Student: The starting design is a 112-residue nanobody, and the target is a transposase IS4-like domain-containing protein from Actinomycetes.

Target: MPWRALPPCFGISKSTAPGRLHEAVLHRLDDAGLIDVSRVVLDSAHVRAKKGGELTGPSPVDRGKPGSKMHILSDANGLPLVVGVSAGNTHDSEGLKPMVEGHQTRHDPHRGRYFKPERLHADKAYDRPDLHKWLRGKRIGVRIARKGIESSERLGRRRWVIERTMSWLSGYRRLSPRYERDHRNYLAFLGLAAAICCYKRYVRLTT

Starting nanobody: EVQLVESGGGLVQAGGSLRLSCVASGINADIKGMAWYRQPPGNERDWVATILGTVTDYADSVKGRFTVSRDNAKNTLYLQMNSLEPEDTATYYCWDFRRDIWGQGTLVTVSS

Backbone model:
């Protein structure tokens, strides 16, 4: 396919309305001690792009129809910390570095709110030697499933946590399918959905 | 079906104040996740303010001058606009971002 891929768009700028809202809700959760970054979980899901647009491409899992990928980095409990979008033909593993870096840019080093993740969990789609080395260089423990090794019970439980988050996000009409041709508008809706997901968790745990 | 109706717009002199209202009506109407946007003449919609539960936020251009609040008993969202400037001239819209429903807008004109 002769697509000219645009760079993936990971993490919503903190200066945008959705990014500011998501960050504000995460700060409420953090102040309440409800964010657990000892283990972060990274995953992605295909999204059909009904009108095409920026950061779309022929999806290998949807017979080449235009699509995008939604990328989520969550805490140990499935709270969406960072969201991103890429073309549907971008390999899942291309999201690892920008999603981890997007999380680190949410830290305010003068406030010390978010720690560097102790461990990153991901499925075998992210099993690349360069990514293992990169994570070790950042002193992040690598818990990426290995290609050719069958899932353990622990892998199933980790997958379930982020699958629940993906299910919540997919329940918002503007996220699945994607109708926005401008990737920034789609990412804005994804950020709003993440903020709502986090706020619902905050209310449930504090009331 | 939820519907949003804005009101309170009008002509005001620079330095003046206005309070906009956005009334949500219909089955299961609420104002839990709402935003204010504005569209200056000939321009794109710009974000003004957001409220999600107890969390509020404002665009830098209006922070300190505009305040969002709500009255849950009346399903009404408010935007109090103080120290108005000609640059605040726009059609103001409320948006239920949980349901992706927009109001029809109310025009604010600030004269110098």
């Amino acid at each position: 396919m002769p697509w000219r891929a645009l760079p993936p768009c990971f993490g919503i700028s903190k200066s945008t309305a959705p990014g500011r809202l998501h960050e504000a809700v995460l700060h409420r959760l953090d102040d309440a001690g409800l964010i657990d970054v000892s283990r972060v979980v990274l995953d992605s899901a295909h999204v059909r792009a009904k009108k095409g647009g920026e950061l779309t491409g022929p999806s290998p899992v949807d017979r080449g129809k235009p699509g995008s990928k939604m990328h989520i980095l969550s805490d140990a409990n499935g709270l969406p910390l960072v969201v991103g979008v890429s073309a549907g033909n971008t390999h899942d593993s291309e999201g690892l570095k920008p999603m981890v870096e997007g999380h680190q840019t949410r830290h305010d080093p003068h406030r010390g709110r978010y720690f560097k993740p102790e461990r990153l969990h991901a499925d075998k789609a992210y099993d690349r030697p360069d990514l293992h080395k990169w994570l070790r260089g950042k002193r992040i423990g690598v818990r990426i499933a290995r290609k050719g090794i069958e899932s353990s019970e622990r892998l199933g439980r980790r997958r379930w946590v982020i699958e629940r988050t993906m299910s919540w996000l997919s329940g918002y009409r503007r996220l699945s399918p994607r109708y926005e041709r401008d990737h920034r508008n789609y990412l804005a809706f994804l950020g709003l959905a993440a903020a709502i997901c986090c706020y619902k968790r905050y209310v449930r745990l504090t009331t | 079906e939820v519907q949003l109706v804005e009101s309170g717009g009008g002509l005001v002199q620079a330095g003046g104040s206005l309070r906009l209202s956005c009334v949500a009506s219909g089955i299961n109407a609420d104002i839990k996740g709402m935003a204010w946007y504005r569209q200056p003449p000939g321009n794109e919609r710009d974000w003004v303010a957001t409220i999600l539960g107890t969390v509020t936020d404002y665009a830098d251009s209006v922070k300190g001058r505009f305040t969002v609040s709500r009255d849950n008993a009346k399903n009404t969202l408010y935007l109090q606009m103080n120290s108005l400037e000609p640059e605040d001239t726009a059609t103001y819209y409320c948006w239920d971002f949980r349901r992706d429903i927009w109001g029809q807008g109310t025009l604010v004109t600030v004269s110098s």

How does it sit?

Tutor: It lies across a mostly helical surface. The binder's T50, L52, W95 and F97 cover a hydrophobic patch formed by the target's L21, F189, L192, A195 and I196. Around it, binder D57 and D60 form salt bridges with target R20, T54 hydrogen-bonds to R28, and D100 pairs with R174. Numbering runs sequentially along each chain, not by an antibody scheme. All structures and binding effects here come from computation rather than measurement.

Student: What does F97H do to the strength of the complex?

Tutor: It is predicted to weaken it greatly. F97, in CDR3, rests against the target's L21, L192 and I196, and with histidine no reliable pose emerges. A polar ring probably suits these greasy neighbours poorly.

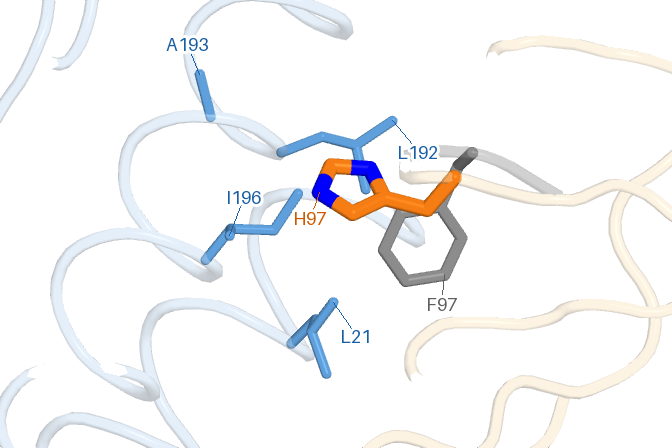
F97H laid onto the earlier pose, with the old side chain gray, the new one orange, and target L21, L192 and I196 blue. In every panel, a dashed line is a polar contact in that particular model; only those that persist from model to model count as bonds in the text.

Student: Suppose I say T50Y/T54S would impair recognition of the target. True?

Tutor: True, and severely, by prediction. In CDR2, T50 touches target L21, while T54 hydrogen-bonds to R28 and, through backbone, Y199. The variant has no convincing placement. Tyrosine may crowd the interface, but neither mutation can be blamed individually.

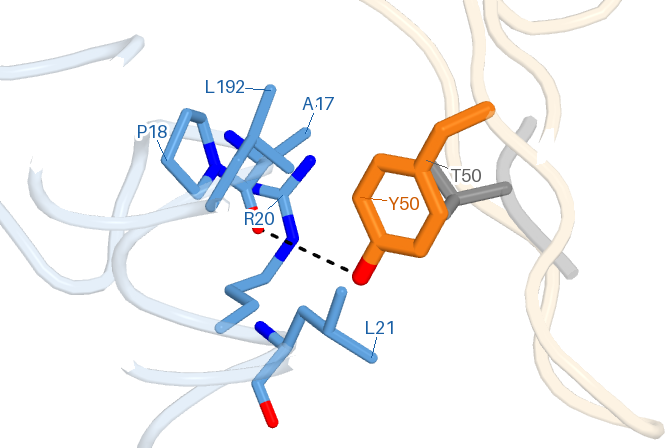
T50Y near target A17, R20, L21 and L192.

Student: With T54Y, would the complex be more or less stable?

Tutor: Much less stable in the model, which cannot settle on a pose. A large ring probably cannot reproduce the short hydrogen bond from threonine to target R28.

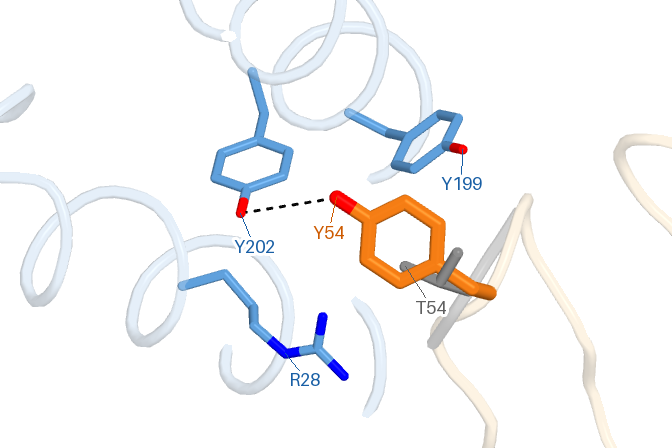
T54Y beside target R28, Y199 and Y202.

Student: What would you expect G53Y/V55K to do to binding strength?

Tutor: Probably weaken it a great deal. In CDR2, G53 grazes target Y199, and V55 leans on R28 and Y199. The pose becomes uncertain. Added bulk at 53 or a positive charge beside R28 could each be responsible.

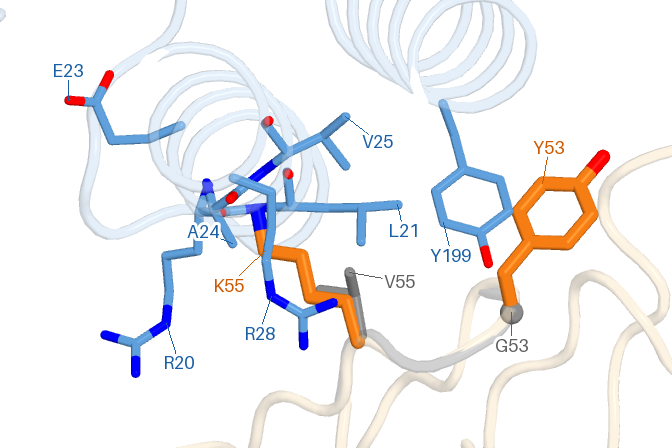
G53Y/V55K laid onto the earlier pose, near target A24, R28 and Y199.

Student: Does V55I make the association less stable?

Tutor: No, it is predicted to become more stable, and this is now the best design so far. Isoleucine keeps valine's contacts with R28 and Y199 and also reaches target A24 and V25. The extra nonpolar contact seems to outweigh binder L52 losing touch with I196.

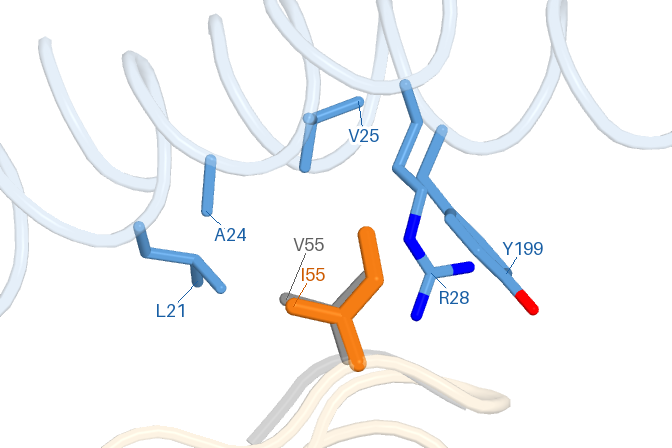
V55I among target A24, V25, R28 and Y199.

Student: With G53Y/F97Y added, would the binder lose grip?

Tutor: Yes, its predicted grip loosens drastically, leaving no dependable pose. A ring replaces glycine beside target Y199, and a hydroxyl enters the patch of L21, L192 and I196. Either could be costly.

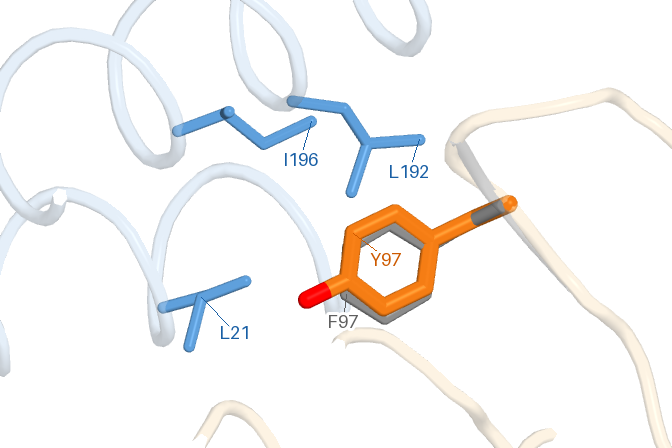
F97Y laid onto the earlier pose, near target L21, L192 and I196.

Student: What does R98T do to the strength of the complex?

Tutor: It strengthens it in the prediction, so it joins V55I in the best design so far. The CDR3 arginine lies against target I196, whereas threonine only brushes I196 and Y172, and binder T54 loses its backbone bond to Y199. Those contacts don't explain the gain. Shedding a positive charge near an arginine-rich surface may help.

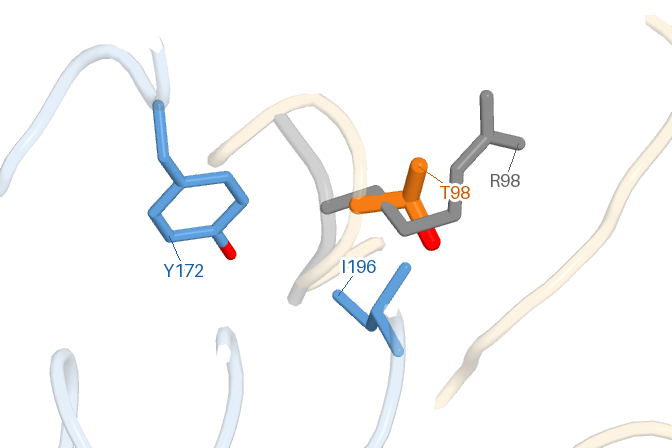
R98T near target Y172 and I196.

Student: I propose that F97L would impair recognition. True?

Tutor: True, the model has it badly impaired and finds no secure placement. F97 now makes a backbone hydrogen bond to target Y172, besides touching L21, L192 and I196. Leucine is hydrophobic too, but may fill that space poorly in this setting.

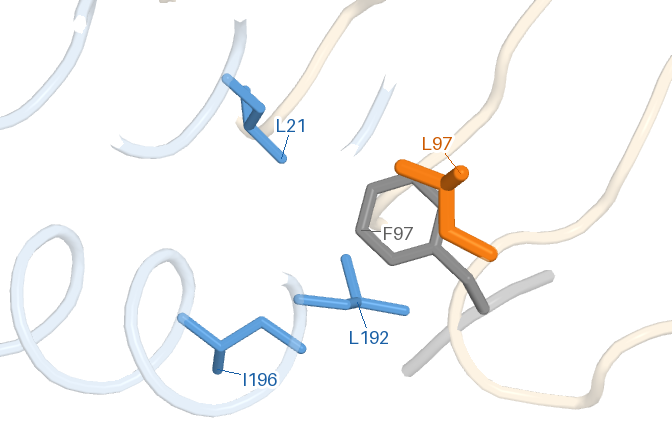
F97L beside target L21, L192 and I196.

Student: Would L52F/F97L leave the complex more or less stable?

Tutor: Far less stable, as computed, with the pose unresolved. L52, in CDR2, sits against target L21 and Y199, so both mutations reshape the packing around L21. Since F97L is damaging by itself here, this says little about L52F.

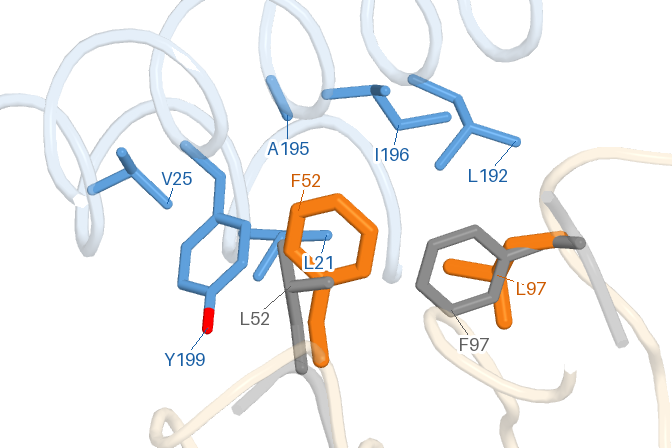
L52F/F97L near target L21, L192, I196 and Y199.

Student: What would you expect from L52F alone?

Tutor: Probably much weaker binding, again without a credible pose. The space between target L21 and Y199 seems to accommodate leucine but not a wider, rigid ring.

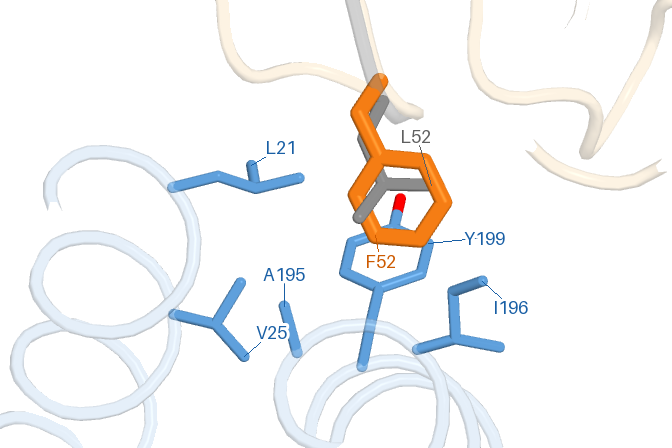
L52F among target L21, V25, A195 and Y199.

Student: Does D57Y make the association less stable?

Tutor: Yes, far less, by prediction. D57, in CDR2, lies along target R20 and forms a salt bridge with it. Tyrosine cannot supply that negative charge, which may be why no clear binding mode remains.

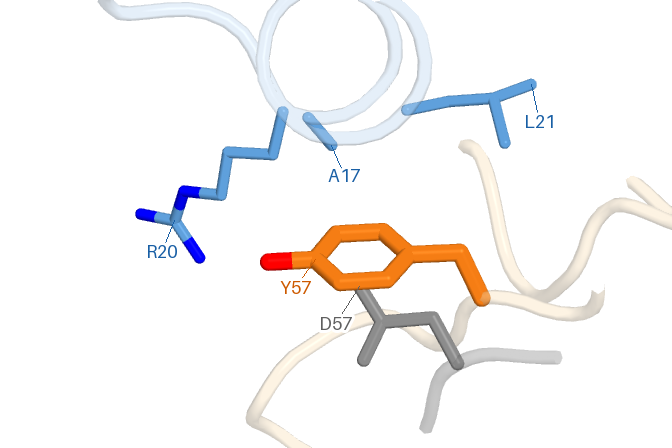
D57Y near target A17, R20 and L21.

Student: Would an F97N variant lose grip?

Tutor: Yes, its modelled grip loosens sharply, and its position is uncertain. Asparagine could in principle keep the backbone bond to target Y172, but a small polar amide is a poor partner for L21, L192 and I196.

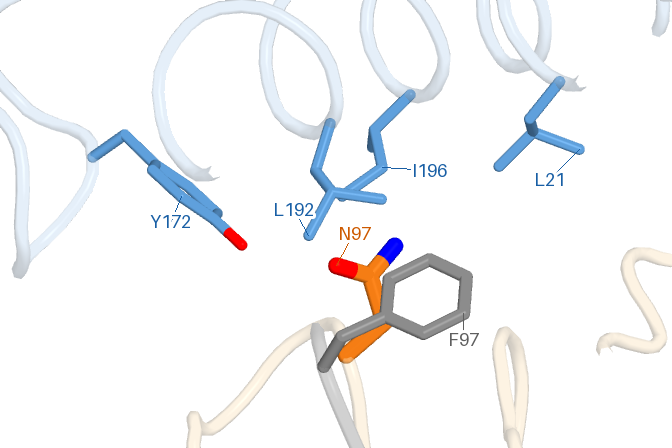
F97N laid onto the earlier pose, near target L21, Y172, L192 and I196.

Student: What does T50S do to the strength of the complex?

Tutor: It is predicted to weaken it, though a pose survives. Threonine touches target L21, while serine merely skims A17. Binder L52 gains contact with A195, but that apparently doesn't make up for the missing methyl group.

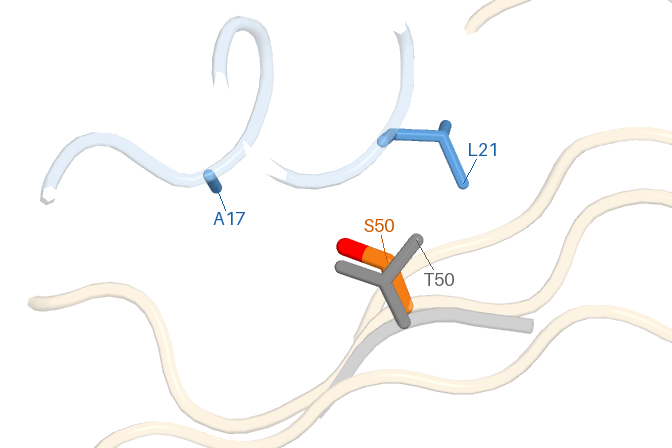
T50S near target A17 and L21.

Student: Say I claim I55L/F97L would impair recognition. True?

Tutor: Not true. Predicted recognition improves greatly, making this the best design so far, and the pose shifts. L55 keeps target A24 and R28 but leaves V25. L97 keeps L192, I196 and the backbone bond to Y172, but leaves L21. The binder's framework comes in, with Y37 meeting F189 and L192, and E44 meeting E180, while D100 gives up its salt bridge to R174.

F97L alone is damaging and I55L is untested alone, so the credit belongs to the pair. The gain may come from reseating the whole binder.

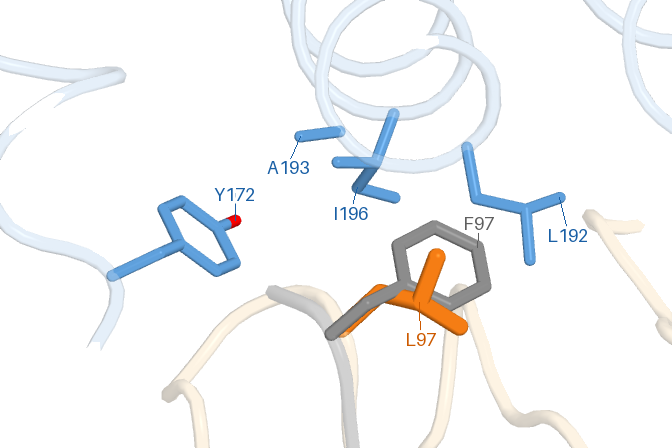
F97L, with the old binder laid onto the new pose, near target Y172, L192 and I196.

Student: If L52F goes into that design, is the complex more or less stable?

Tutor: Much less stable, the model says, and no trustworthy pose results. L52 now nestles against target A195 and Y199, and the ring still seems too bulky.

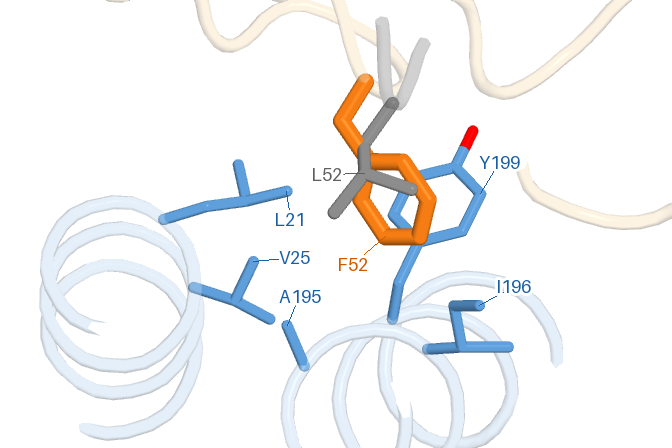
L52F beside target L21, A195 and Y199.

Student: What would you expect D100L to do to binding?

Tutor: Probably weaken it severely, as the model no longer places the binder reliably. D100, in CDR3, now rests on target Y172 and hydrogen-bonds to the backbone of R173. Leucine's side chain cannot make that bond, which likely matters.

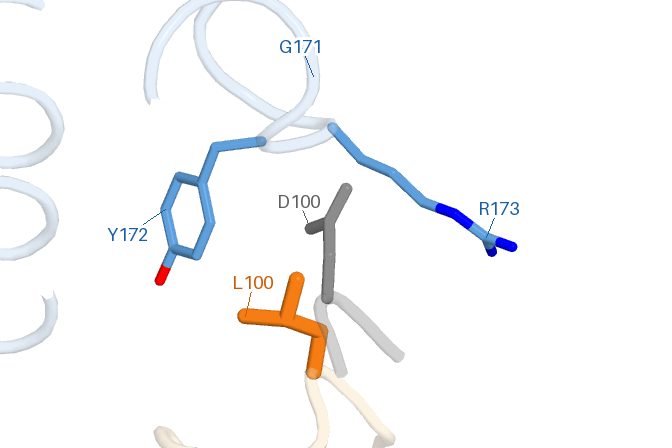
D100L near target G171, Y172 and R173.

Student: Does L52F/D57E make the association less stable?

Tutor: Yes, far less in the prediction, with no settled pose. L52 contacts target A195 and Y199, while D57 touches L21 and pairs with R20. Glutamate keeps the charge but reaches farther. L52F alone is enough for such a loss, so D57E cannot be judged.

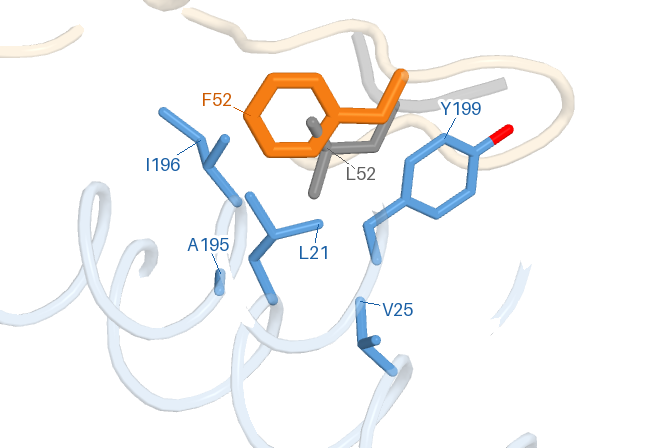
L52F near target V25, A195, I196 and Y199.

Student: Would a G53V variant lose grip?

Tutor: Yes, its computed grip loosens greatly, and the pose is undefined. Glycine's faint contact with target Y199 doesn't explain that. There may be no room for a side chain, or the loop may need a backbone shape that glycine allows.

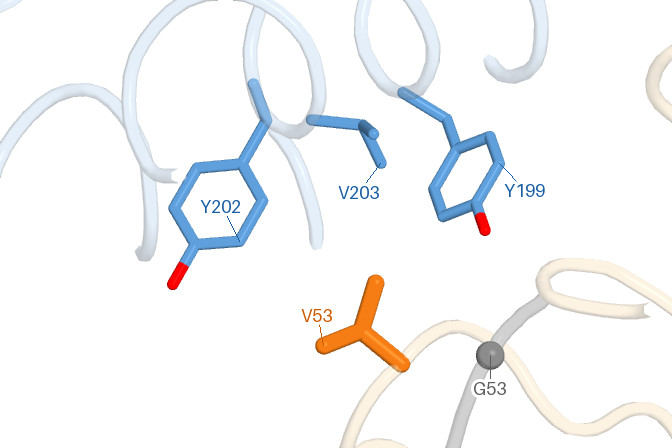
G53V near target Y199, Y202 and V203.

Student: Which design is best overall?

Tutor: The one carrying V55L/F97L/R98T relative to the start. It is predicted to bind far better, with a confidently modelled interface.

Final nanobody: EVQLVESGGGLVQAGGSLRLSCVASGINADIKGMAWYRQPPGNERDWVATILGTLTDYADSVKGRFTVSRDNAKNTLYLQMNSLEPEDTATYYCWDLTRDIWGQGTLVTVSS

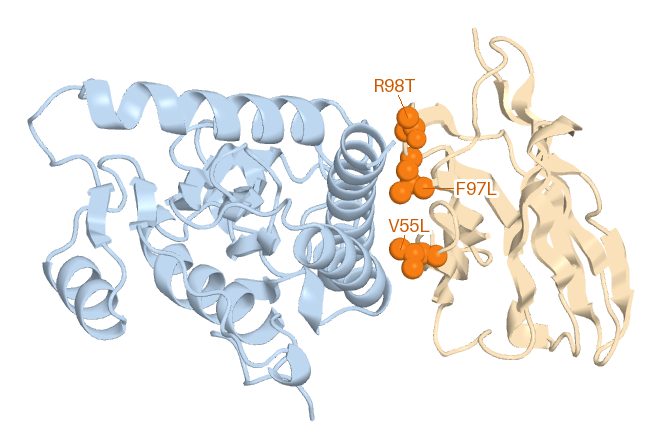
The whole final complex, with the target pale blue, the binder pale orange, and side chains that differ from the start as orange spheres.

Student: So what does this target want from a binder?

Tutor: The predictions favor closely fitted, largely nonpolar side chains over the target's L21, F189, L192, A195, I196 and Y199. On the binder, that means threonine at 50, leucine at 52, and leucines at 55 and 97 as a pair, with glycine kept at 53. Y37, W47, W95 and W102 add aromatic cover, though they are never varied.

At the rim, they favor acidic or small polar groups: D57 and D60 for target R20, T54 for R28, D100 for the backbone of R173, and threonine over arginine at 98. They disfavor added bulk at 52, 53 and 54, trimming T50, polar side chains at 97, and uncharged replacements like D57Y or D100L. Position 97 also depends on context, since leucine there is favored only alongside L55.